# Reshaping a nanobody interface on a DUF6922 protein

The starting design was a 112-residue nanobody sitting against the helices of a DUF6922 domain-containing protein from Bacteroidota.

Target: MKPNFSKNLFWDIDYSTLNYKTNFPYILARVLDYGTWNDWKEITNYYSIKDIKETALNLRSISAKSLNFISFFTKTPIQEFRCYTQRQSFPTHWNS

Starting nanobody: EVQLVESGGGLVQAGGSLRLSCVASGIEEPSLMMAWYRQPPGNERDWVATIALFLARYADSVKGRFTVSRDNAKNTLYLQMNSLEPEDTATYYCWDFDREIWGQGTLVTVSS

Modelled complex:
């Protein structure tokens, strides 16, 4: 069964061409930055936490708010994320 | 305009329990990530607990005694506080990570 994401997250492509396996990094970044509660529920129902973590670690550009969320959600220190290094002037912690 | 309003604070004896509520108004979608902080008298605001979707984490000082939960149908975040200690005396605030807003706070006083 295919996940049902908000179509407006993918403004730069034809939604019908989206491959939920091969395009996961793109999907995850869009849901992190722009997704609703329901979009996130689709992520957790369709993808494993292991796949979510591995993909998120290598994302090139997500917001500081998204980085805080995914660090918390995957129980992964924020310093392990590629995006953290690129946003060193942007310290965000869910426990400070 | 989105607002957060805390309630449920009050005076309670050590060993007692309280449940705090944080009601969000003016929202169309639940926030992904919310937290409870507390400010003891004369001190800085300290982190208590955070919830992302339904996954919760706690400061060491409250683990096993406090439980954060949420009810999206009511747009409400809860903090169940058990086995309260005088050191838990503080004004408790909810924080919405998505919208970057604070509530007004609710005072909890734990008497010995």
């Amino acid at each position: 069964m295919k996940p049902n994401f908000s179509k407006n997250l993918f403004w730069d492509i034809d939604y019908s061409t989206l491959n939920y396996k091969t395009n996961f990094p793109y999907i995850l970044a869009r849901v992190l930055d722009y997704g609703t509660w329901n979009d996130w529920k689709e992520i957790t129902n369709y993808y494993s936490i292991k796949d979510i973590k591995e993909t998120a670690l290598n994302l090139r550009s997500i917001s500081a708010k998204s980085l805080n969320f995914i660090s918390f959600f995957t129980k992964t220190p924020i310093q392990e994320f590629r995006c953290y290094t690129q946003r060193q002037s942007f310290p965000t912690h869910w426990n400070s | 305009e989105v607002q957060l309003v805390e309630s449920g604070g009050g005076l309670v004896q050590a060993g007692g329990s309280l449940r705090l509520s944080c009601v969000a108004s003016g929202i169309e979608e639940p926030s992904l990530m919310m937290a409870w902080y507390r400010q003891p008298p004369g001190n800085e605001r300290d982190w208590v607990a955070t919830i992302a979707l339904f996954l919760a984490r706690y400061a060491d000082s409250v683990k096993g005694r406090f439980t954060v939960s949420r009810d999206n149908a009511k747009n409400t975040l809860y903090l169940q506080m058990n086995s309260l200690e005088p050191e838990d005396t503080a004004t408790y605030y909810c924080w919405d990570f998505d919208r970057e807003i604070w509530g007004q706070g609710t005072l909890v006083t734990v008497s010995s």

All structures were computed, and each effect came from comparing predicted interfaces, with nothing measured. Numbering runs sequentially along each chain rather than following an antibody scheme.

The binder's CDR1 and CDR2 covered an aromatic patch made of target W37, W40, F69, F72 and F73, while CDR3 reached target K65 and W94. Each mutant was built on the best design so far, the incumbent, and compared with it. Swaps always refer to binder residues.

## The aromatic patch and its borders

The first mutant combined M33Y, L55M and R57L. M33 had touched target F69, F72 and W94, and L55 target F72 and F73. R57 had hydrogen-bonded to the target's F72 backbone and contacted F72, K75 and W94. Predicted binding was reduced. No reliable pose emerged, and the three swaps could not be judged separately.

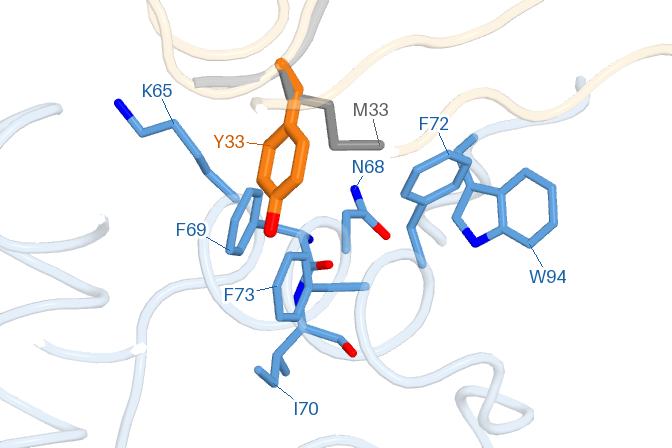
M33Y near target F69, F72 and W94, overlaid on the earlier pose, with the old side chain gray, the new one orange and target residues blue. Here and below, any dashes link polar atoms that lie close in one sampled model; a bond that most other predictions lack is treated as absent in the text.

Next came T50A and F97L, where T50 had rested on target F72 and F97 on target W94. This mutant was expected to be a stronger binder and became the incumbent. A50 kept its contact, while L97 met target K65, F69 and F90. Smaller side chains may have allowed closer seating, though neither swap was tested alone.

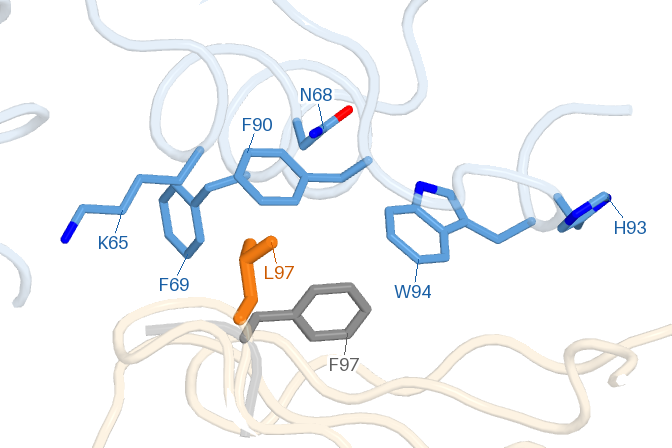
F97L with target K65, F69, F90 and W94.

R57Y replaced the arginine that bonded to the target's F72 backbone and lay near the like charge of target K75. Predicted binding fell sharply, and the model found no convincing placement. Any relief of repulsion was perhaps outweighed by putting a rigid ring where a flexible polar chain had been.

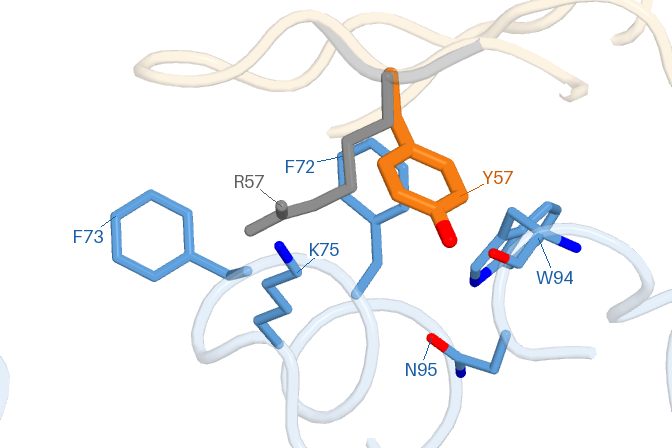
R57Y near target F72 and K75, overlaid on the earlier pose.

L53Y changed a leucine lying against target W37 and F73. Predicted binding improved, and the swap was kept. Tyrosine held both contacts and added target W40, K41 and T44, suggesting that its ring filled space leucine could not reach. The gain came even though binder R57 lost its backbone bond and its contact with target K75.

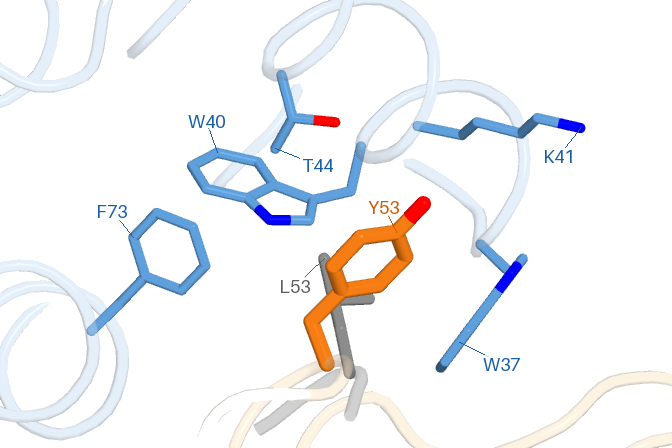
L53Y with target W37, W40, K41, T44 and F73.

## CDR1, CDR2 and neighbouring positions

E29D, L32V and I51T went in together. E29 had touched target T36, L32 had nestled among target W37, W40 and F69, and I51 had only grazed target F72. The result was expected to be a much weaker binder, with no dependable pose. Shortening L32 could have left a gap, but the other swaps remained suspects.

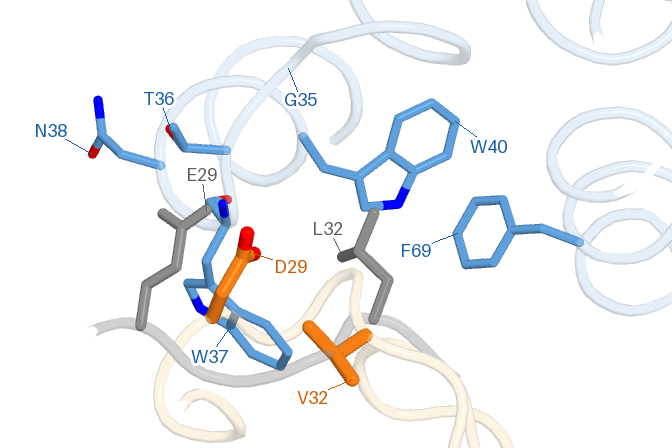
L32V and E29D near target T36, W37, W40 and F69, overlaid on the earlier pose.

A52P and F54L altered an alanine against target F69 and F72 and a phenylalanine against target W37. Predicted binding was greatly reduced, and the pose became uncertain. Proline may have strained the loop, or leucine may have covered the tryptophan less well.

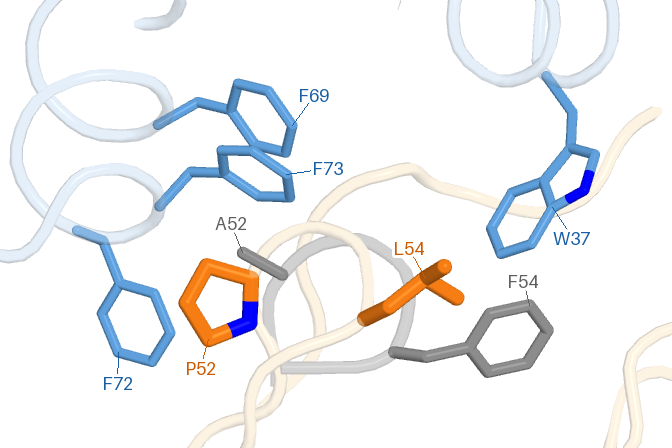
A52P and F54L near target W37, F69 and F72, overlaid on the earlier pose.

I51L was paired with E100N. I51 had just brushed target F72, and E100 had no consistent partner. Here predicted binding dropped steeply, leaving no trustworthy complex. Such sparse contacts did not explain the result.

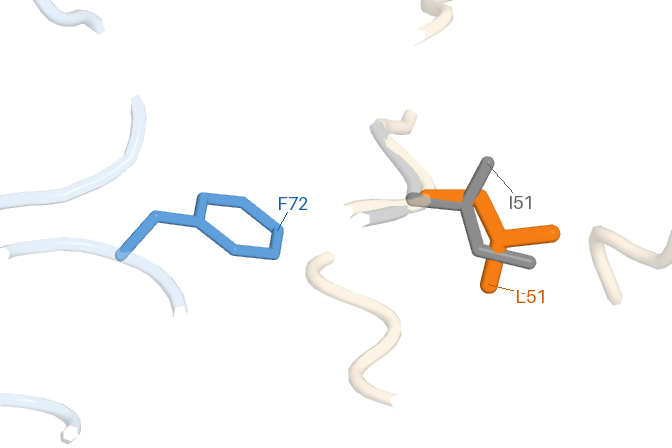
I51L near target F72, overlaid on the earlier pose.

The following mutant carried A50W and D98R. A50 had sat on target F72, and D98 had bonded through its backbone to target K65. A far weaker binder was expected, and no pose was secure. Tryptophan could have crowded a spot that accepted alanine and threonine, while arginine could have repelled the lysine.

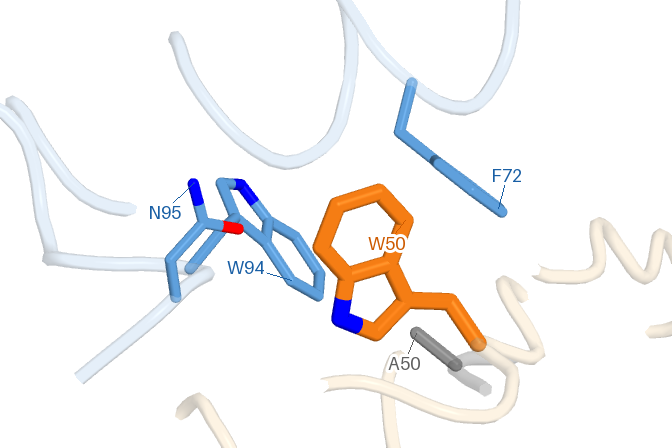
A50W with target F72, W94 and N95.

R57F was tried when the arginine touched target F72 and bonded to the target's W94 backbone. Predicted binding was again heavily reduced, without a settled pose. Phenylalanine cannot donate that bond, but since tyrosine fared similarly, the ring itself was probably a poor fit.

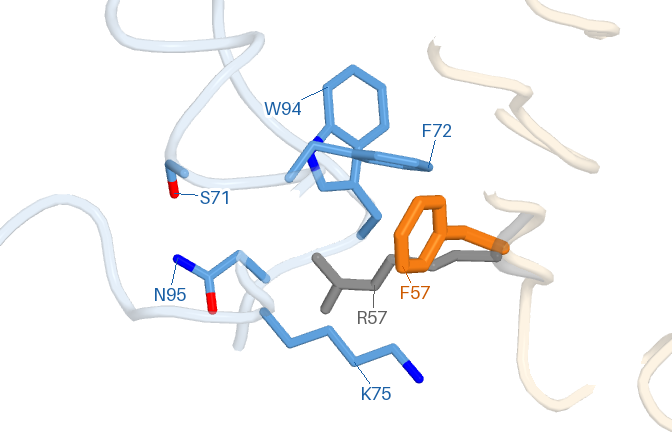
R57F near target F72, K75 and W94, overlaid on the earlier pose.

Y53Q, F54K and A56Y changed more of CDR2. Y53 had spanned target W37, W40, K41, T44 and F73, F54 had leaned on target W37, and A56 had skimmed target F72. This mutant was expected to be a much weaker binder and could not be placed reliably. Losing both rings beside W37 was a plausible cause, though added bulk at 56 may have mattered too.

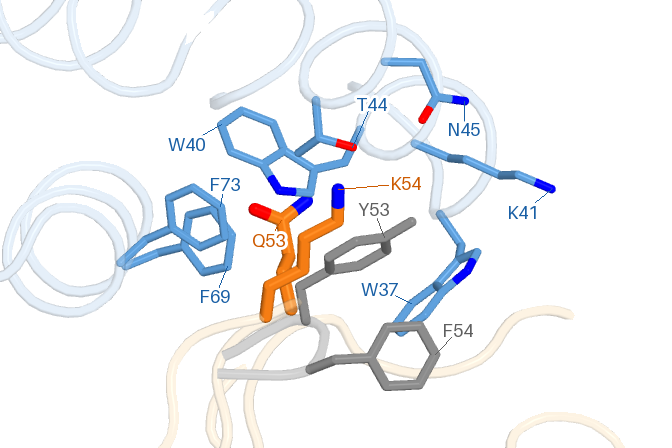
Y53Q and F54K near target W37, W40, K41 and F73, overlaid on the earlier pose.

## The rim by target F73 and K75

L55V shortened a side chain resting on target F73. With predicted binding improved, this mutant took over as incumbent. Valine retained the contact and binder R57 regained target K75, so the compact side chain may have let the loop settle closer.

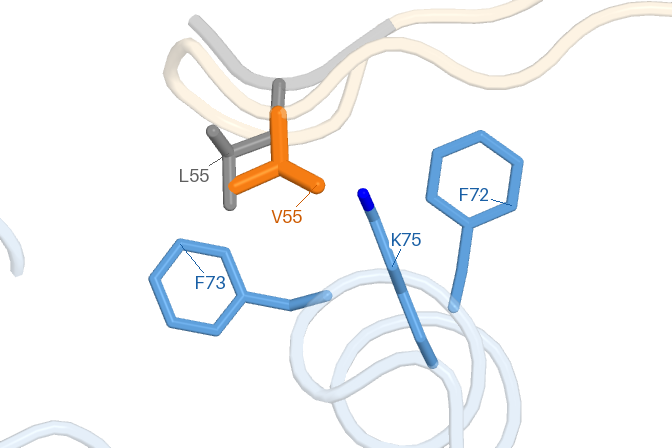
L55V with target F72, F73 and K75.

E28T accompanied R57Q. E28 had no regular contact, while R57 lay against target F72 and K75. The pair was expected to give a stronger binder, and both were carried forward. T28 stayed uninvolved, whereas Q57 kept both contacts and hydrogen-bonded to the target's F72 backbone. A neutral, flexible donor plausibly suited a site beside lysine, although its contribution was not isolated.

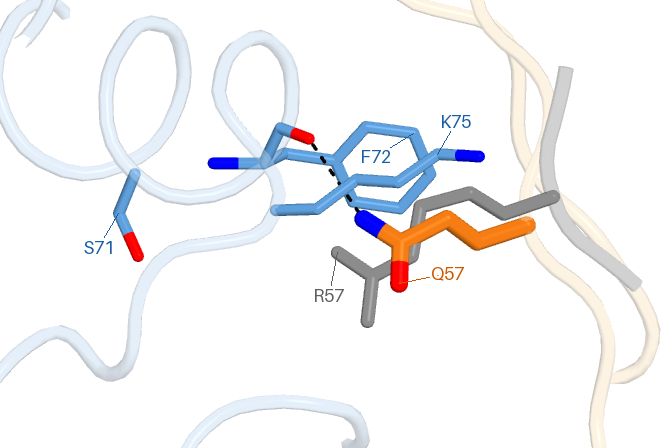
R57Q with target S71, F72 and K75.

## Target K65 and the central packing

M34L, F54W and L97H came as a set. M34 had no steady partner, F54 touched target W37, and L97 by then touched target W94. Predicted binding improved, making this the incumbent. L34 remained out of contact, W54 stayed on W37, and H97 met target K65 and hydrogen-bonded to target N68. That bond or the broader ring at 54 may have helped, despite a lost bond between binder Y37 and target H93.

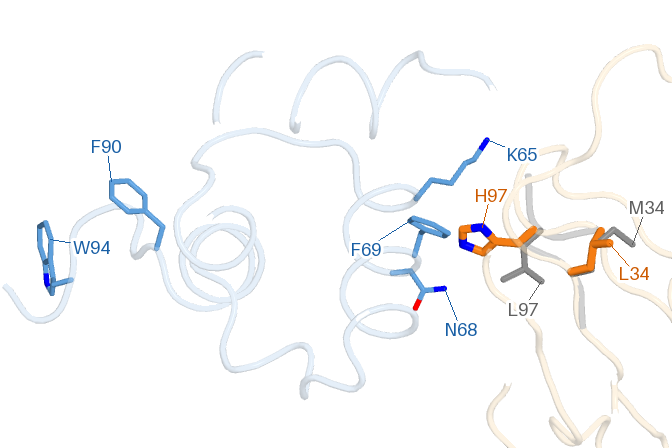
L97H and M34L with target K65, N68 and W94.

D98I replaced the aspartate whose backbone bonded to target K65. Predicted binding was essentially unchanged, so the incumbent stayed. Isoleucine kept the bond, which needs no particular side chain, and pressed against the lysine. Binder H97 gained a bond to K65's backbone while binder E100 lost its salt bridge to K65, changes that possibly cancelled.

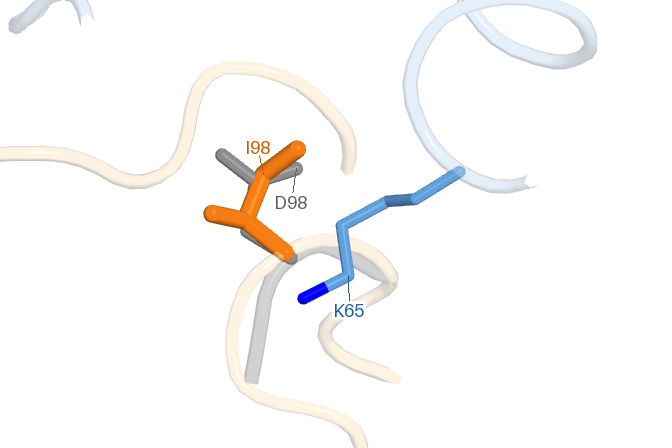
D98I with target K65.

V55F changed the valine on target F73. The expectation was a far weaker binder. Phenylalanine still touched F73, so the contacts alone gave no explanation, but valine ahead of both leucine and phenylalanine suggested limited room.

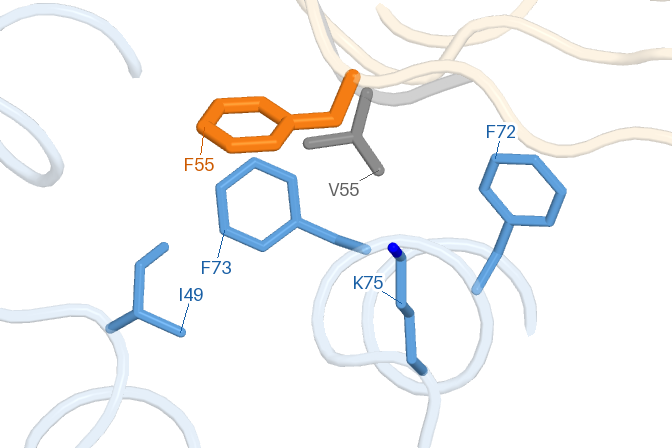
V55F with target F72, F73 and K75.

L32I was combined with E100T. L32 had contacted target W37, W40 and F69, and E100 had formed the salt bridge with target K65. Predicted binding was strongly reduced. I32 no longer reached W40, and T100 touched target F90 in place of K65. Binder W54 also slid from target W37 to F73, and binder W47 and A52 lost contacts with target F72 and F73, respectively. Either swap could have unsettled the packing.

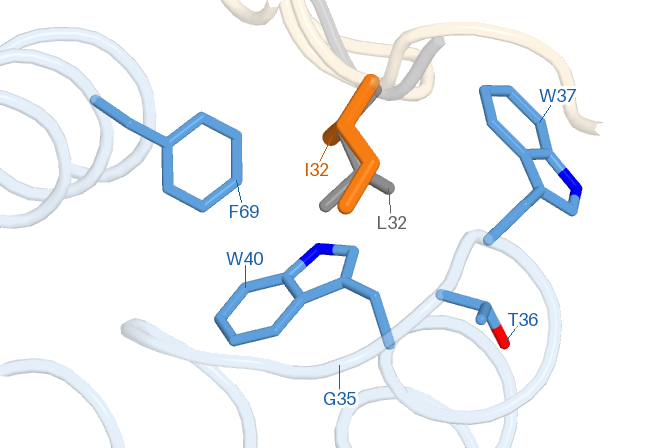
L32I with target W37, W40 and F69.

M33F and A56F replaced a methionine against target F69 and F72 and an alanine at the fringe of target F72 and K75. This mutant was expected to be a much weaker binder, and its placement was unreliable. One or both rings may have been too bulky.

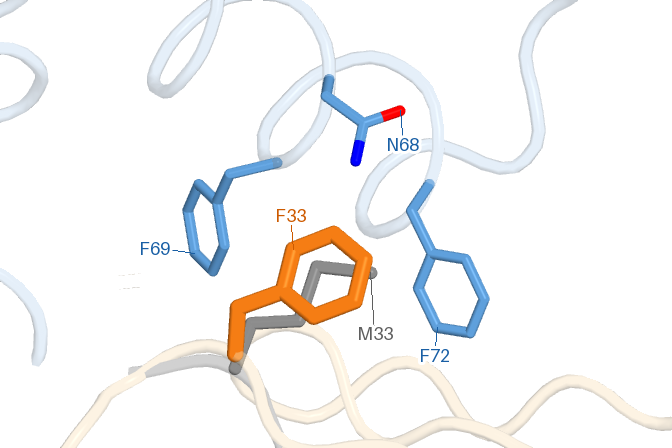
M33F near target N68, F69 and F72, overlaid on the earlier pose.

## The whole interface

The best design overall carried E28T, M34L, T50A, L53Y, F54W, L55V, R57Q and F97H. It had a confidently modelled interface and was expected to be a far stronger binder than the start.

Final nanobody: EVQLVESGGGLVQAGGSLRLSCVASGITEPSLMLAWYRQPPGNERDWVAAIAYWVAQYADSVKGRFTVSRDNAKNTLYLQMNSLEPEDTATYYCWDHDREIWGQGTLVTVSS

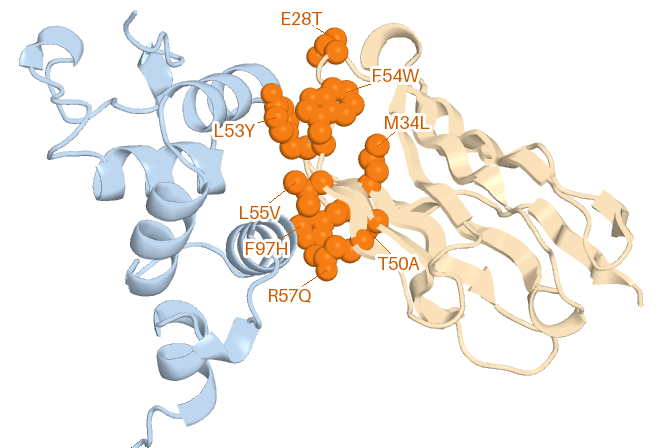
The final complex, with the target pale blue, the binder pale orange and side chains differing from the start as orange spheres.

The predictions favored covering the target's aromatic patch with carefully sized side chains. Around target W37 and W40, that meant binder L32 and rings at 53 and 54, with tyrosine at 53 supported by a single swap. Along target F69, F72 and F73, it meant flexible M33, small A50 and A52, and compact V55.

At the edges, the predictions favored polar partners: binder Q57 for the target's F72 backbone, H97 for target N68 and E100 for target K65. Binder position 98 bonded through its backbone and accepted aspartate or isoleucine.

The clearest things to avoid were aromatic rings at binder positions 55 and 57. Rings at 33, 50 or 56, proline at 52, and replacements for L32 or I51 also accompanied weaker predicted binding, though only in combination with other swaps.